The starting design is a 70-residue, three-helix minibinder set against an HTH arsR-type domain-containing protein. Every structure and outcome here is a computational prediction, and none comes from an assay.

Target sequence: MKPMLTLTTYSQLKALSDPLRAEMMMRLCERPYTGQLLSEKFGISRAKIHYHLKELEKNGFIEIVYTEEKNGIVQKFYQSVAKGFTPAAELLPHLEILSESGRQIFLQMTETTKSHILAAPEEAFTLRKVSENPAEWNYVSSCWEFDATPEQFQVWVKKFHEVMAELNEITKDADKDPNSKSYYISTTALQIDERAMQRFVKKEEKS

Starting design: SKELEKKVKEAIKKMEEAIKNDKDLTESQKKFLRQAVKDIKEYLKKGEIEKAYSLVLYLTILSSRGAIFQ

In silico complex, binder last:
């Protein structure tokens, strides 16, 4: 599975934008699934799941990675060809108008994070023992602010994706383990405006 | 919902203005945006607001050189 696939056509972007196919792709990026398993997971007919699998396969996003025979019937396991998807530089213009909508998308994504925190079981927040070893922590709650060039920030973005690829390898058999727990990771990394914060604080102090 | 529909209509207007007025768009990029506007409008006409908004969302994320899924 590649870390990233470059989108080169509108058809590819449209195919990924369908809400159900997007949910299917999130699972198919983690591990292989059959149409039957996806039908059971989403509570949606096998015919409808099959339609969406064909759309994803036609656009080059998934492939059959192995098959199993069960009662004389061949089950095809599909998996994503990549962990993430990004457009070719020339495919989409840099549109300030569309970029203005990006702020609202980040704000809406924080609602998902809020919902997970509110619904999390009490044990998610309990340190069973005090430890200075990060490998023994059962949650991470950290914020960083730092100065960097755009190029230095991109070095970090590359390393972050490499770490996330390692996560998939570490967890590859988790769905077969009855002791597995569900975890949520949300990452927001973007340029901030220190000058806006500094001007706001100075303006309030003078008033 | 009505809030999502409002956001979708605003995105359509901005894309149409860019197609008409943005001197830096290539013909390939204009064709791309026209296809997107057409499909978004079709979703709205059919009452498929969630599909329309999702397409707007993915256009926004990907136009800022972001990535989807991980």
């Amino acid at each position: 599975m590649k870390p990233m696939l470059t989108l080169t056509t509108y058809s590819q972007l449209k195919a990924l934008s369908d809400p159900l196919r997007a949910e299917m792709m999130m699972r198919l990026c983690e591990r292989p699934y059959t149409g039957q398993l996806l039908s059971e997971k989403f509570g949606i007919s096998r015919a409808k799941i099959h339609y969406h699998l064909k759309e994803l396969e036609k656009n080059g996003f998934i492939e059959i990675v192995y098959t199993e025979e069960k009662n004389g019937i061949v089950q095809k396991f599909y998996q994503s060809v990549a962990k993430g998807f990004t457009p070719a530089a020339e495919l989409l213009p840099h549109l300030e108008i569309l970029s203005e909508s990006g702020r609202q998308i980040f704000l809406q994504m924080t609602e998902t994070t809020k919902s997970h925190i509110l619904a999390a079981p009490e044990e998610a927040f309990t340190l069973r023992k005090v430890s200075e070893n990060p490998a023994e922590w059962n949650y991470v709650s950290s914020c960083w602010e730092f100065d960097a060039t755009p190029e230095q920030f991109q070095v970090w973005v590359k390393k972050f994706h490499e770490v996330m690829a390692e996560l998939n390898e570490i967890t590859k058999d988790a769905d077969k383990d009855p002791n597995s727990k569900s975890y949520y990771i949300s990452t927001t990394a973007l340029q901030i405006d220190e000058r806006a914060m500094q001007r706001f604080v100075k303006k309030e102090e003078k008033s | 919902s009505k809030e999502l529909e409002k956001k979708v209509k605003e995105a359509i207007k901005k894309m149409e203005e860019a197609i008409k007025n943005d001197k830096d768009l290539t013909e390939s990029q204009k064709k791309f945006l026209r296809q997107a506007v057409k499909d978004i409008k079709e979703y709205l006409k059919k009452g498929e607001i969630e599909k329309a908004y999702s397409l707007v969302l993915y256009l926004t994320i990907l136009s800022s050189r972001g990535a989807i899924f991980q």

The binder's third helix lays Tyr58, Leu59 and Leu62 across target Leu13, Leu16 and Ser17. Its second helix gathers around target Tyr10 and reaches the target's Leu91–Leu95 loop. The tail pairs backbones with target Lys83 and Phe85, while the first helix touches target Leu95 and Ile97.

Each trial changes the parent, meaning the best design so far. Residues belong to the binder unless marked as the target's.

## Trial 1: Positions 29, 36, 61

Gln29→Met/Ala36→Trp/Ile61→Asn is flagged for a large predicted affinity loss. The parent's residues touch target Pro93, Tyr10 and Ile105, respectively, but the variant cannot be placed reliably. Crowding by tryptophan or a polar asparagine on a hydrophobic patch could contribute.

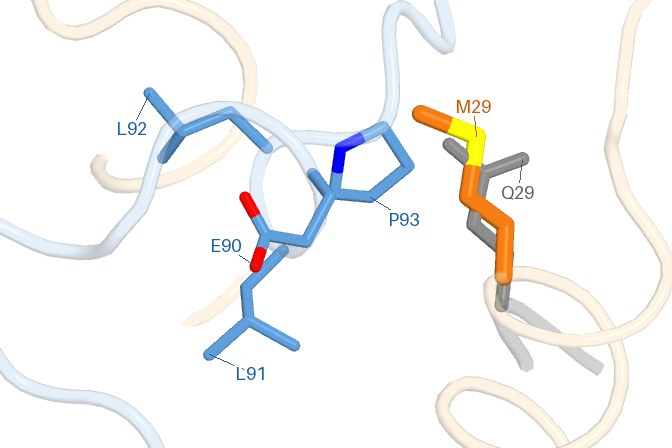
Gln29→Met beside target Glu90 through Pro93, with the old side chain gray, the new one orange and target residues blue. The close-ups each come from a single predicted structure, whose polar contacts are dashed; only those that persist from model to model count as bonds in the text.

## Trial 2: Positions 29, 62, 63

Given Gln29→Tyr/Leu62→Gly/Ser63→Glu, binding is expected to fall far short of the parent's. No dependable bound structure emerges. Glycine removes the side chain resting on target Leu13 and Pro87, and glutamate brings charge where serine met target Leu92; either could be costly.

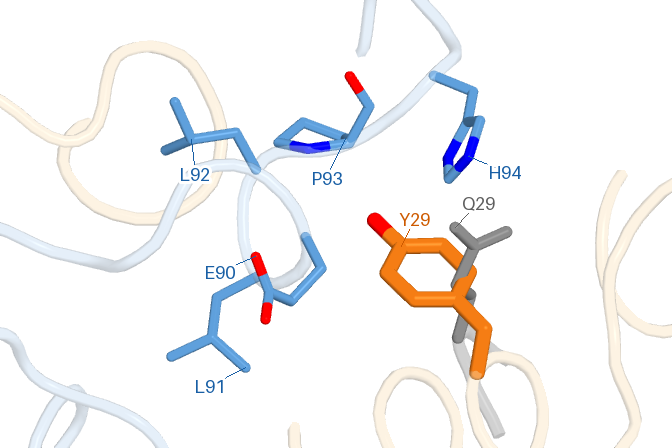
Gln29→Tyr beside target Glu90 through His94.

## Trial 3: Positions 7, 58

In the Lys7→Glu/Tyr58→Phe variant, the predicted interaction is strengthened, making this the new parent. Phe58 keeps tyrosine's contacts with target Leu16 and Ser17 and adds target Ala22, while position 7 still only grazes the target. Dropping the hydroxyl may suit this largely nonpolar patch, though neither change is tested alone.

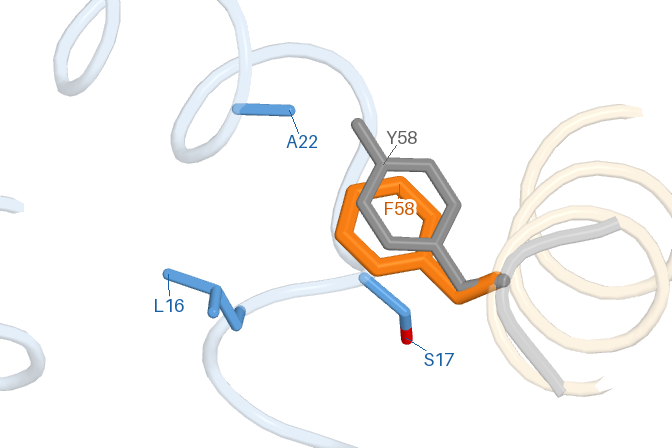
Tyr58→Phe with target Leu16, Ser17 and Ala22.

## Trial 4: Positions 7, 33, 58

The computed affinity of Glu7→Asp/Leu33→Ser/Phe58→Leu comes out behind the parent's. Ser33 gives up leucine's packing against target Leu95, Leu58 trades target Ala22 for Leu13, and position 7 stays peripheral. Tyr53 and Ser54 also lose hydrogen bonds to the target. Reduced hydrophobic coverage is one plausible cause.

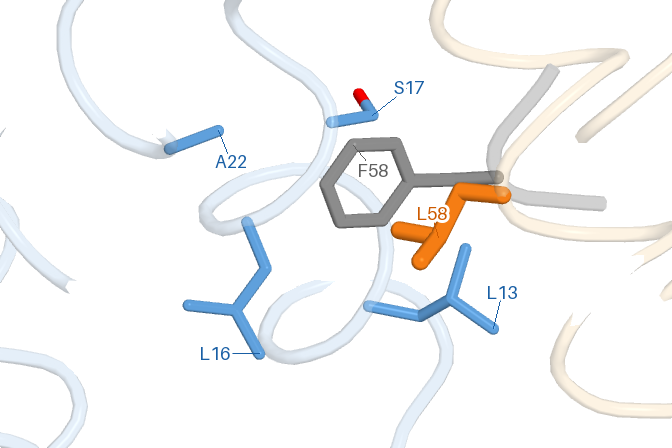
Phe58→Leu with target Leu13, Leu16, Ser17 and Ala22.

## Trial 5: Positions 53, 54, 68

For Tyr53→Asp/Ser54→Asp/Ile68→Phe, we'd expect much weaker binding than the parent's. Position 53 loses its hydrogen bond to target Gln108, and position 54 its bond to the backbone of target Ser17. Phe68 retains the backbone pairing and adds packing against target Leu16 and Phe85. The new carboxylates may be poorly accommodated, particularly near target Asp18.

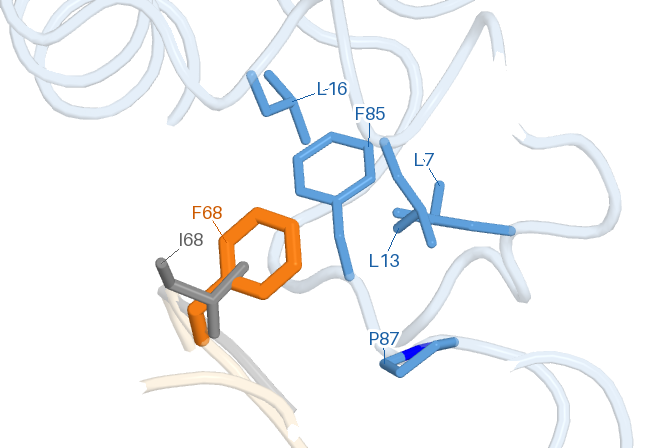
Ile68→Phe among target Leu7, Leu13, Leu16, Phe85 and Pro87.

## Trial 6: Positions 28, 29

Ser28→Leu/Gln29→Phe draws a flag for a steep loss of predicted affinity. In the parent, Ser28 brushes target Glu90 and Gln29 rests on target Pro93. This edge may prefer polar side chains, but the variant's placement is too uncertain to show why.

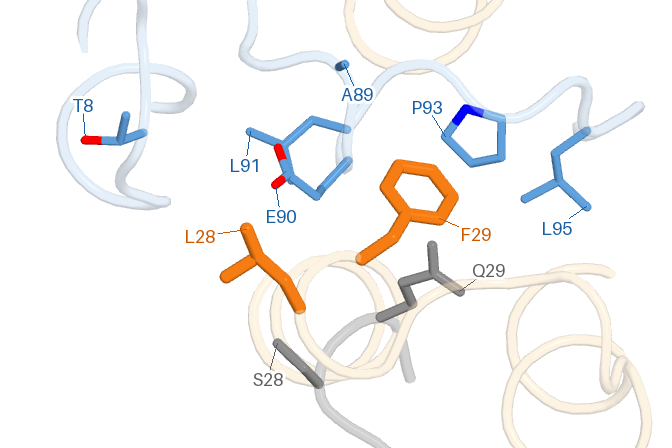
Ser28→Leu/Gln29→Phe near target Glu90, Leu91, Pro93 and Leu95.

## Trial 7: Positions 35, 63, 65

Given Gln35→Asn/Ser63→Ala/Arg65→Gly, the variant is expected to surpass the parent in binding, and all three changes carry forward. Ser63 had hydrogen-bonded to the target's Pro93–Leu95 stretch; Ala63 nestles against target Leu92 and Leu95, bonding backbone to backbone with the latter. Asn35 still meets target Tyr10, and Gly65 skims target His94 where arginine had no lasting contact. Elsewhere, Met15 picks up target Ile97 and Val56 target Leu98. A small nonpolar side chain and a more flexible turn may help the target loop settle.

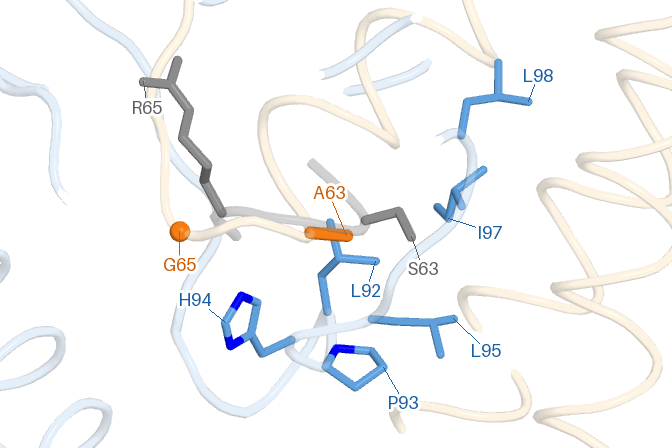
Ser63→Ala/Arg65→Gly beside target Leu92, Pro93, His94 and Leu95.

## Trial 8: Position 35

In the Asn35→Gln variant, the modelled interaction is roughly preserved, and the parent keeps Asn35. Both amides lie against target Tyr10. This reversal suggests that the previous gain came from position 63, position 65 or both.

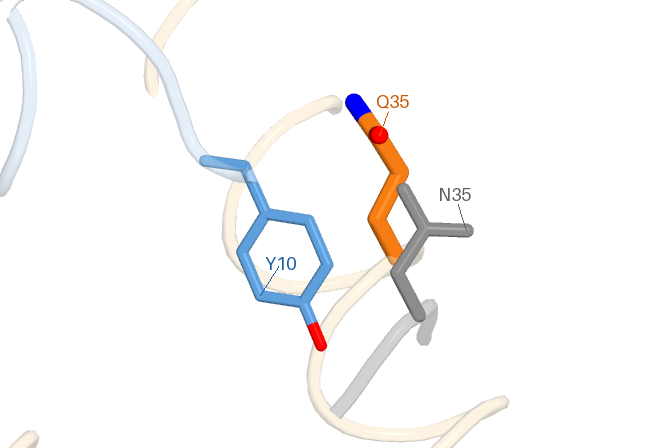
Asn35→Gln beside target Tyr10.

## Trial 9: Position 32

The predicted affinity of Phe32→Val comes out ahead, and this variant becomes the parent. Valine keeps target Tyr10 and Leu91 but releases target Leu13 and Leu92, while Gln29 shifts from target Leu91 to Leu92. The contacts alone do not explain the gain; perhaps the smaller side chain relieves crowding.

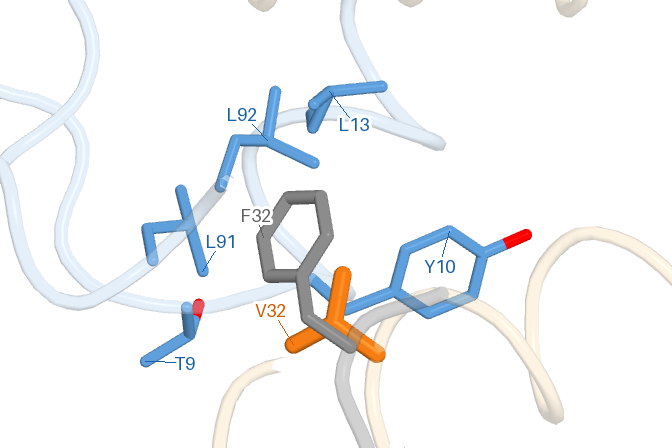
Phe32→Val with target Tyr10, Leu13, Leu91 and Leu92.

## Trial 10: Position 36

For Ala36→Phe, we'd expect weaker binding than the parent's. The ring keeps alanine's contact with target Tyr10 and reaches target Leu13. However, Asp39 loses its hydrogen bond to target Tyr10, and Val32 leaves target Leu91, suggesting that the bulk displaces its neighbours.

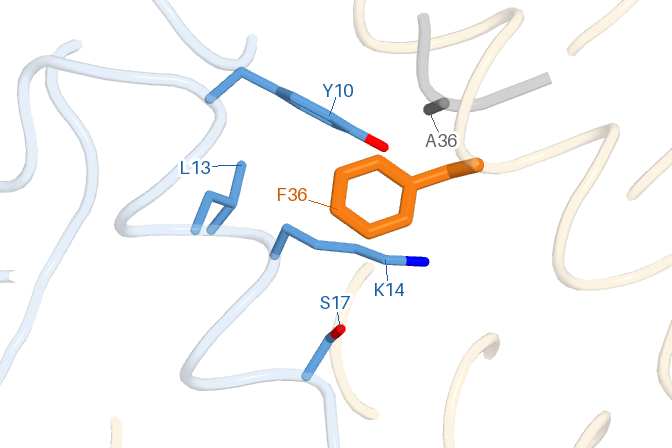
Ala36→Phe with target Tyr10, Leu13, Lys14 and Ser17.

## Trial 11: Position 36

The flag on Ala36→Val is a large predicted affinity loss. Valine still touches target Tyr10, but Met15, Ala18 and Gln29 lose target Ile97, Leu95 and Leu92, respectively. Size alone cannot explain why it fares worse than phenylalanine. Its branching near the backbone may fit this helical site poorly.

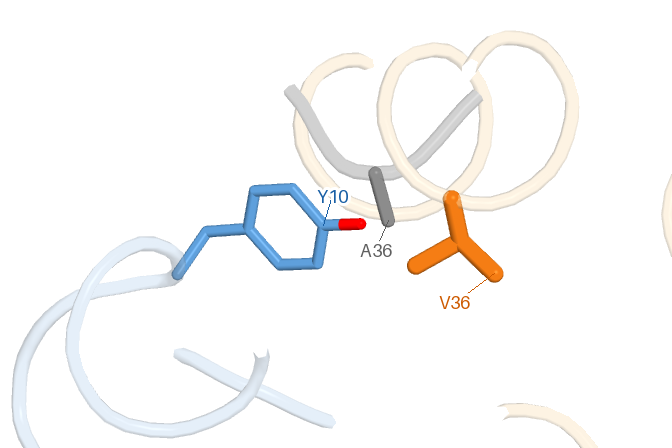
Ala36→Val beside target Tyr10.

## Trial 12: Position 39

Given Asp39→Tyr, expected binding falls far below the parent's. Aspartate hydrogen-bonds to target Tyr10 and forms a salt bridge with target Lys14. A bulky neutral ring cannot reproduce that pairing, which may be why no convincing bound arrangement appears.

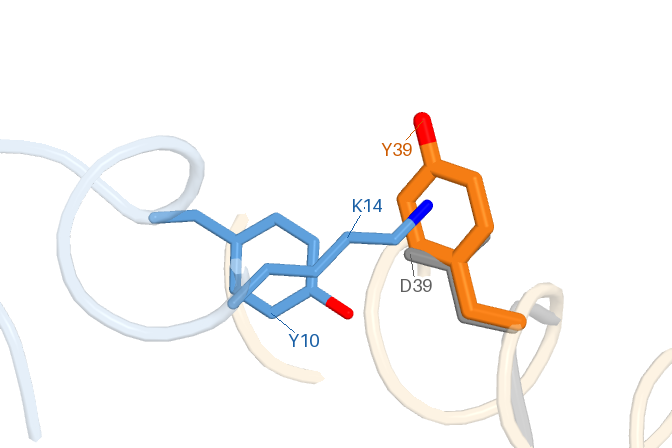
Asp39→Tyr overlaid on the parent's pose, with target Tyr10 and Lys14.

## Trial 13: Positions 63, 67

In the Ala63→Phe/Ala67→Gln variant, the computed interaction is greatly weakened. Phe63 spreads over target Leu92, Pro93, Leu95 and Ile97 but forfeits alanine's backbone hydrogen bonds. Gln67 lets go of target Met4, and Ser54 and Leu55 lose target Ser17. The ring may push the helix out of position, though the tail change could also matter.

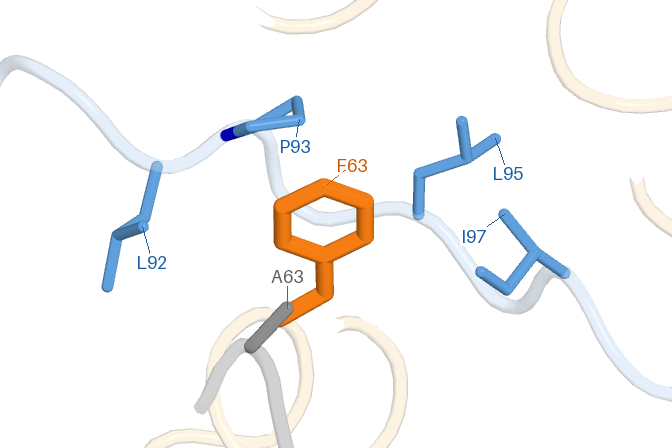
Ala63→Phe with target Leu92, Pro93, Leu95 and Ile97.

## Trial 14: Position 39

The modelled affinity of Asp39→Lys comes out far behind the parent's, with no trustworthy placement. Lysine puts a positive charge where aspartate paired with target Lys14, probably turning attraction into repulsion.

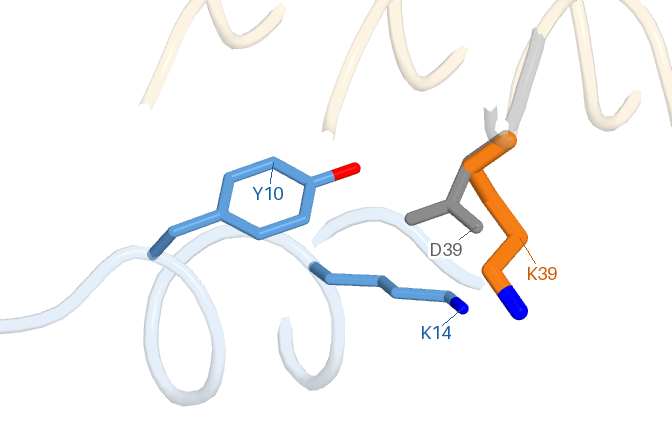
Asp39→Lys overlaid on the parent's pose, with target Tyr10 and Lys14.

## Trial 15: Positions 53, 61

For Tyr53→Gln/Ile61→Val, we'd expect binding to be weaker than the parent's. Position 53 makes only glancing contact either way, and Val61 still meets target Ile105. Met15, Ala18 and Gln29 lose contacts along the target loop, a shift the local contacts do not explain.

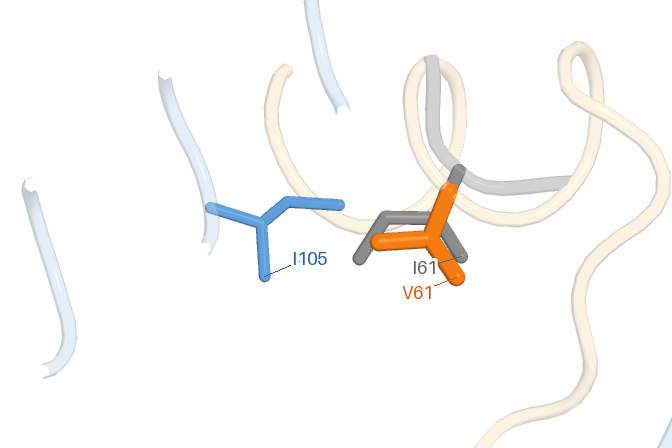
Ile61→Val beside target Ile105.

## Trial 16: Positions 39, 43, 66

Asp39→Glu/Tyr43→Ala/Gly66→Ser is flagged for a large drop in predicted affinity, and its binding geometry is unresolved. In the parent, Tyr43 only brushes target Lys14, and Gly66 target Thr86 and Pro87. Glutamate keeps the charge but may be too long to bridge target Tyr10 and Lys14, though its effect is not isolated.

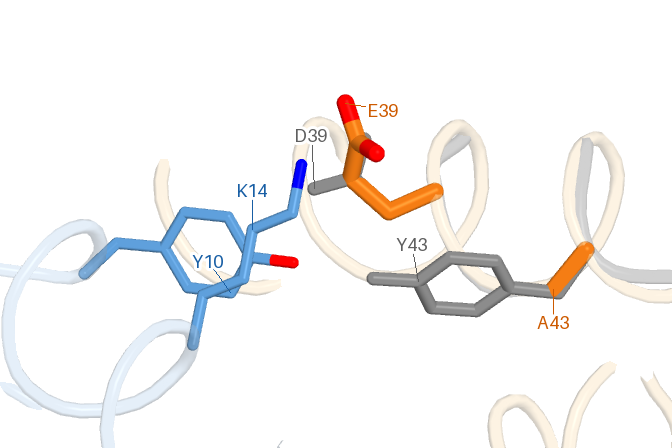
Asp39→Glu/Tyr43→Ala overlaid on the parent's pose, with target Tyr10 and Lys14.

## What the target favors

The best design comes from trial 9 and is predicted to bind far better than the start. It carries Lys7→Glu/Phe32→Val/Gln35→Asn/Tyr58→Phe/Ser63→Ala/Arg65→Gly.

Final design: SKELEKEVKEAIKKMEEAIKNDKDLTESQKKVLRNAVKDIKEYLKKGEIEKAYSLVLFLTILASGGAIFQ

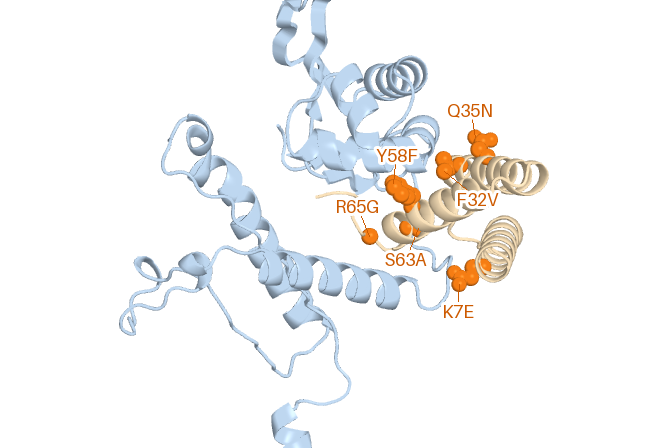
The final complex, with the target pale blue, the binder pale orange and side chains that differ from the start as orange spheres.

The predictions favor a hydrophobic third-helix face, with Phe58 on target Leu16 and Ala22, Leu59 and Leu62 on target Leu13, and Ile61 on target Ile105. Around target Tyr10, they favor compact Val32 and Ala36, either amide at 35, and Asp39, which also pairs with target Lys14.

Small Ala63 lies close enough for backbone bonding with the target loop, which Met15, Ala18, Gln29 and Leu33 also cover. Ser54 bonds to the backbone of target Ser17. In the tail, Ile68 and Gln70 supply backbone pairing, and Phe69, never varied, covers target Ala22, Met25, Met26 and Phe85.

The clearest changes to avoid are enlarging Ala36 and removing the acid at 39. On evidence from combined changes only, the predictions also disfavor large hydrophobic residues at 29, bulk or charge at 63, acids at 53 and 54, and trimming the nonpolar side chains at 33, 61 and 62.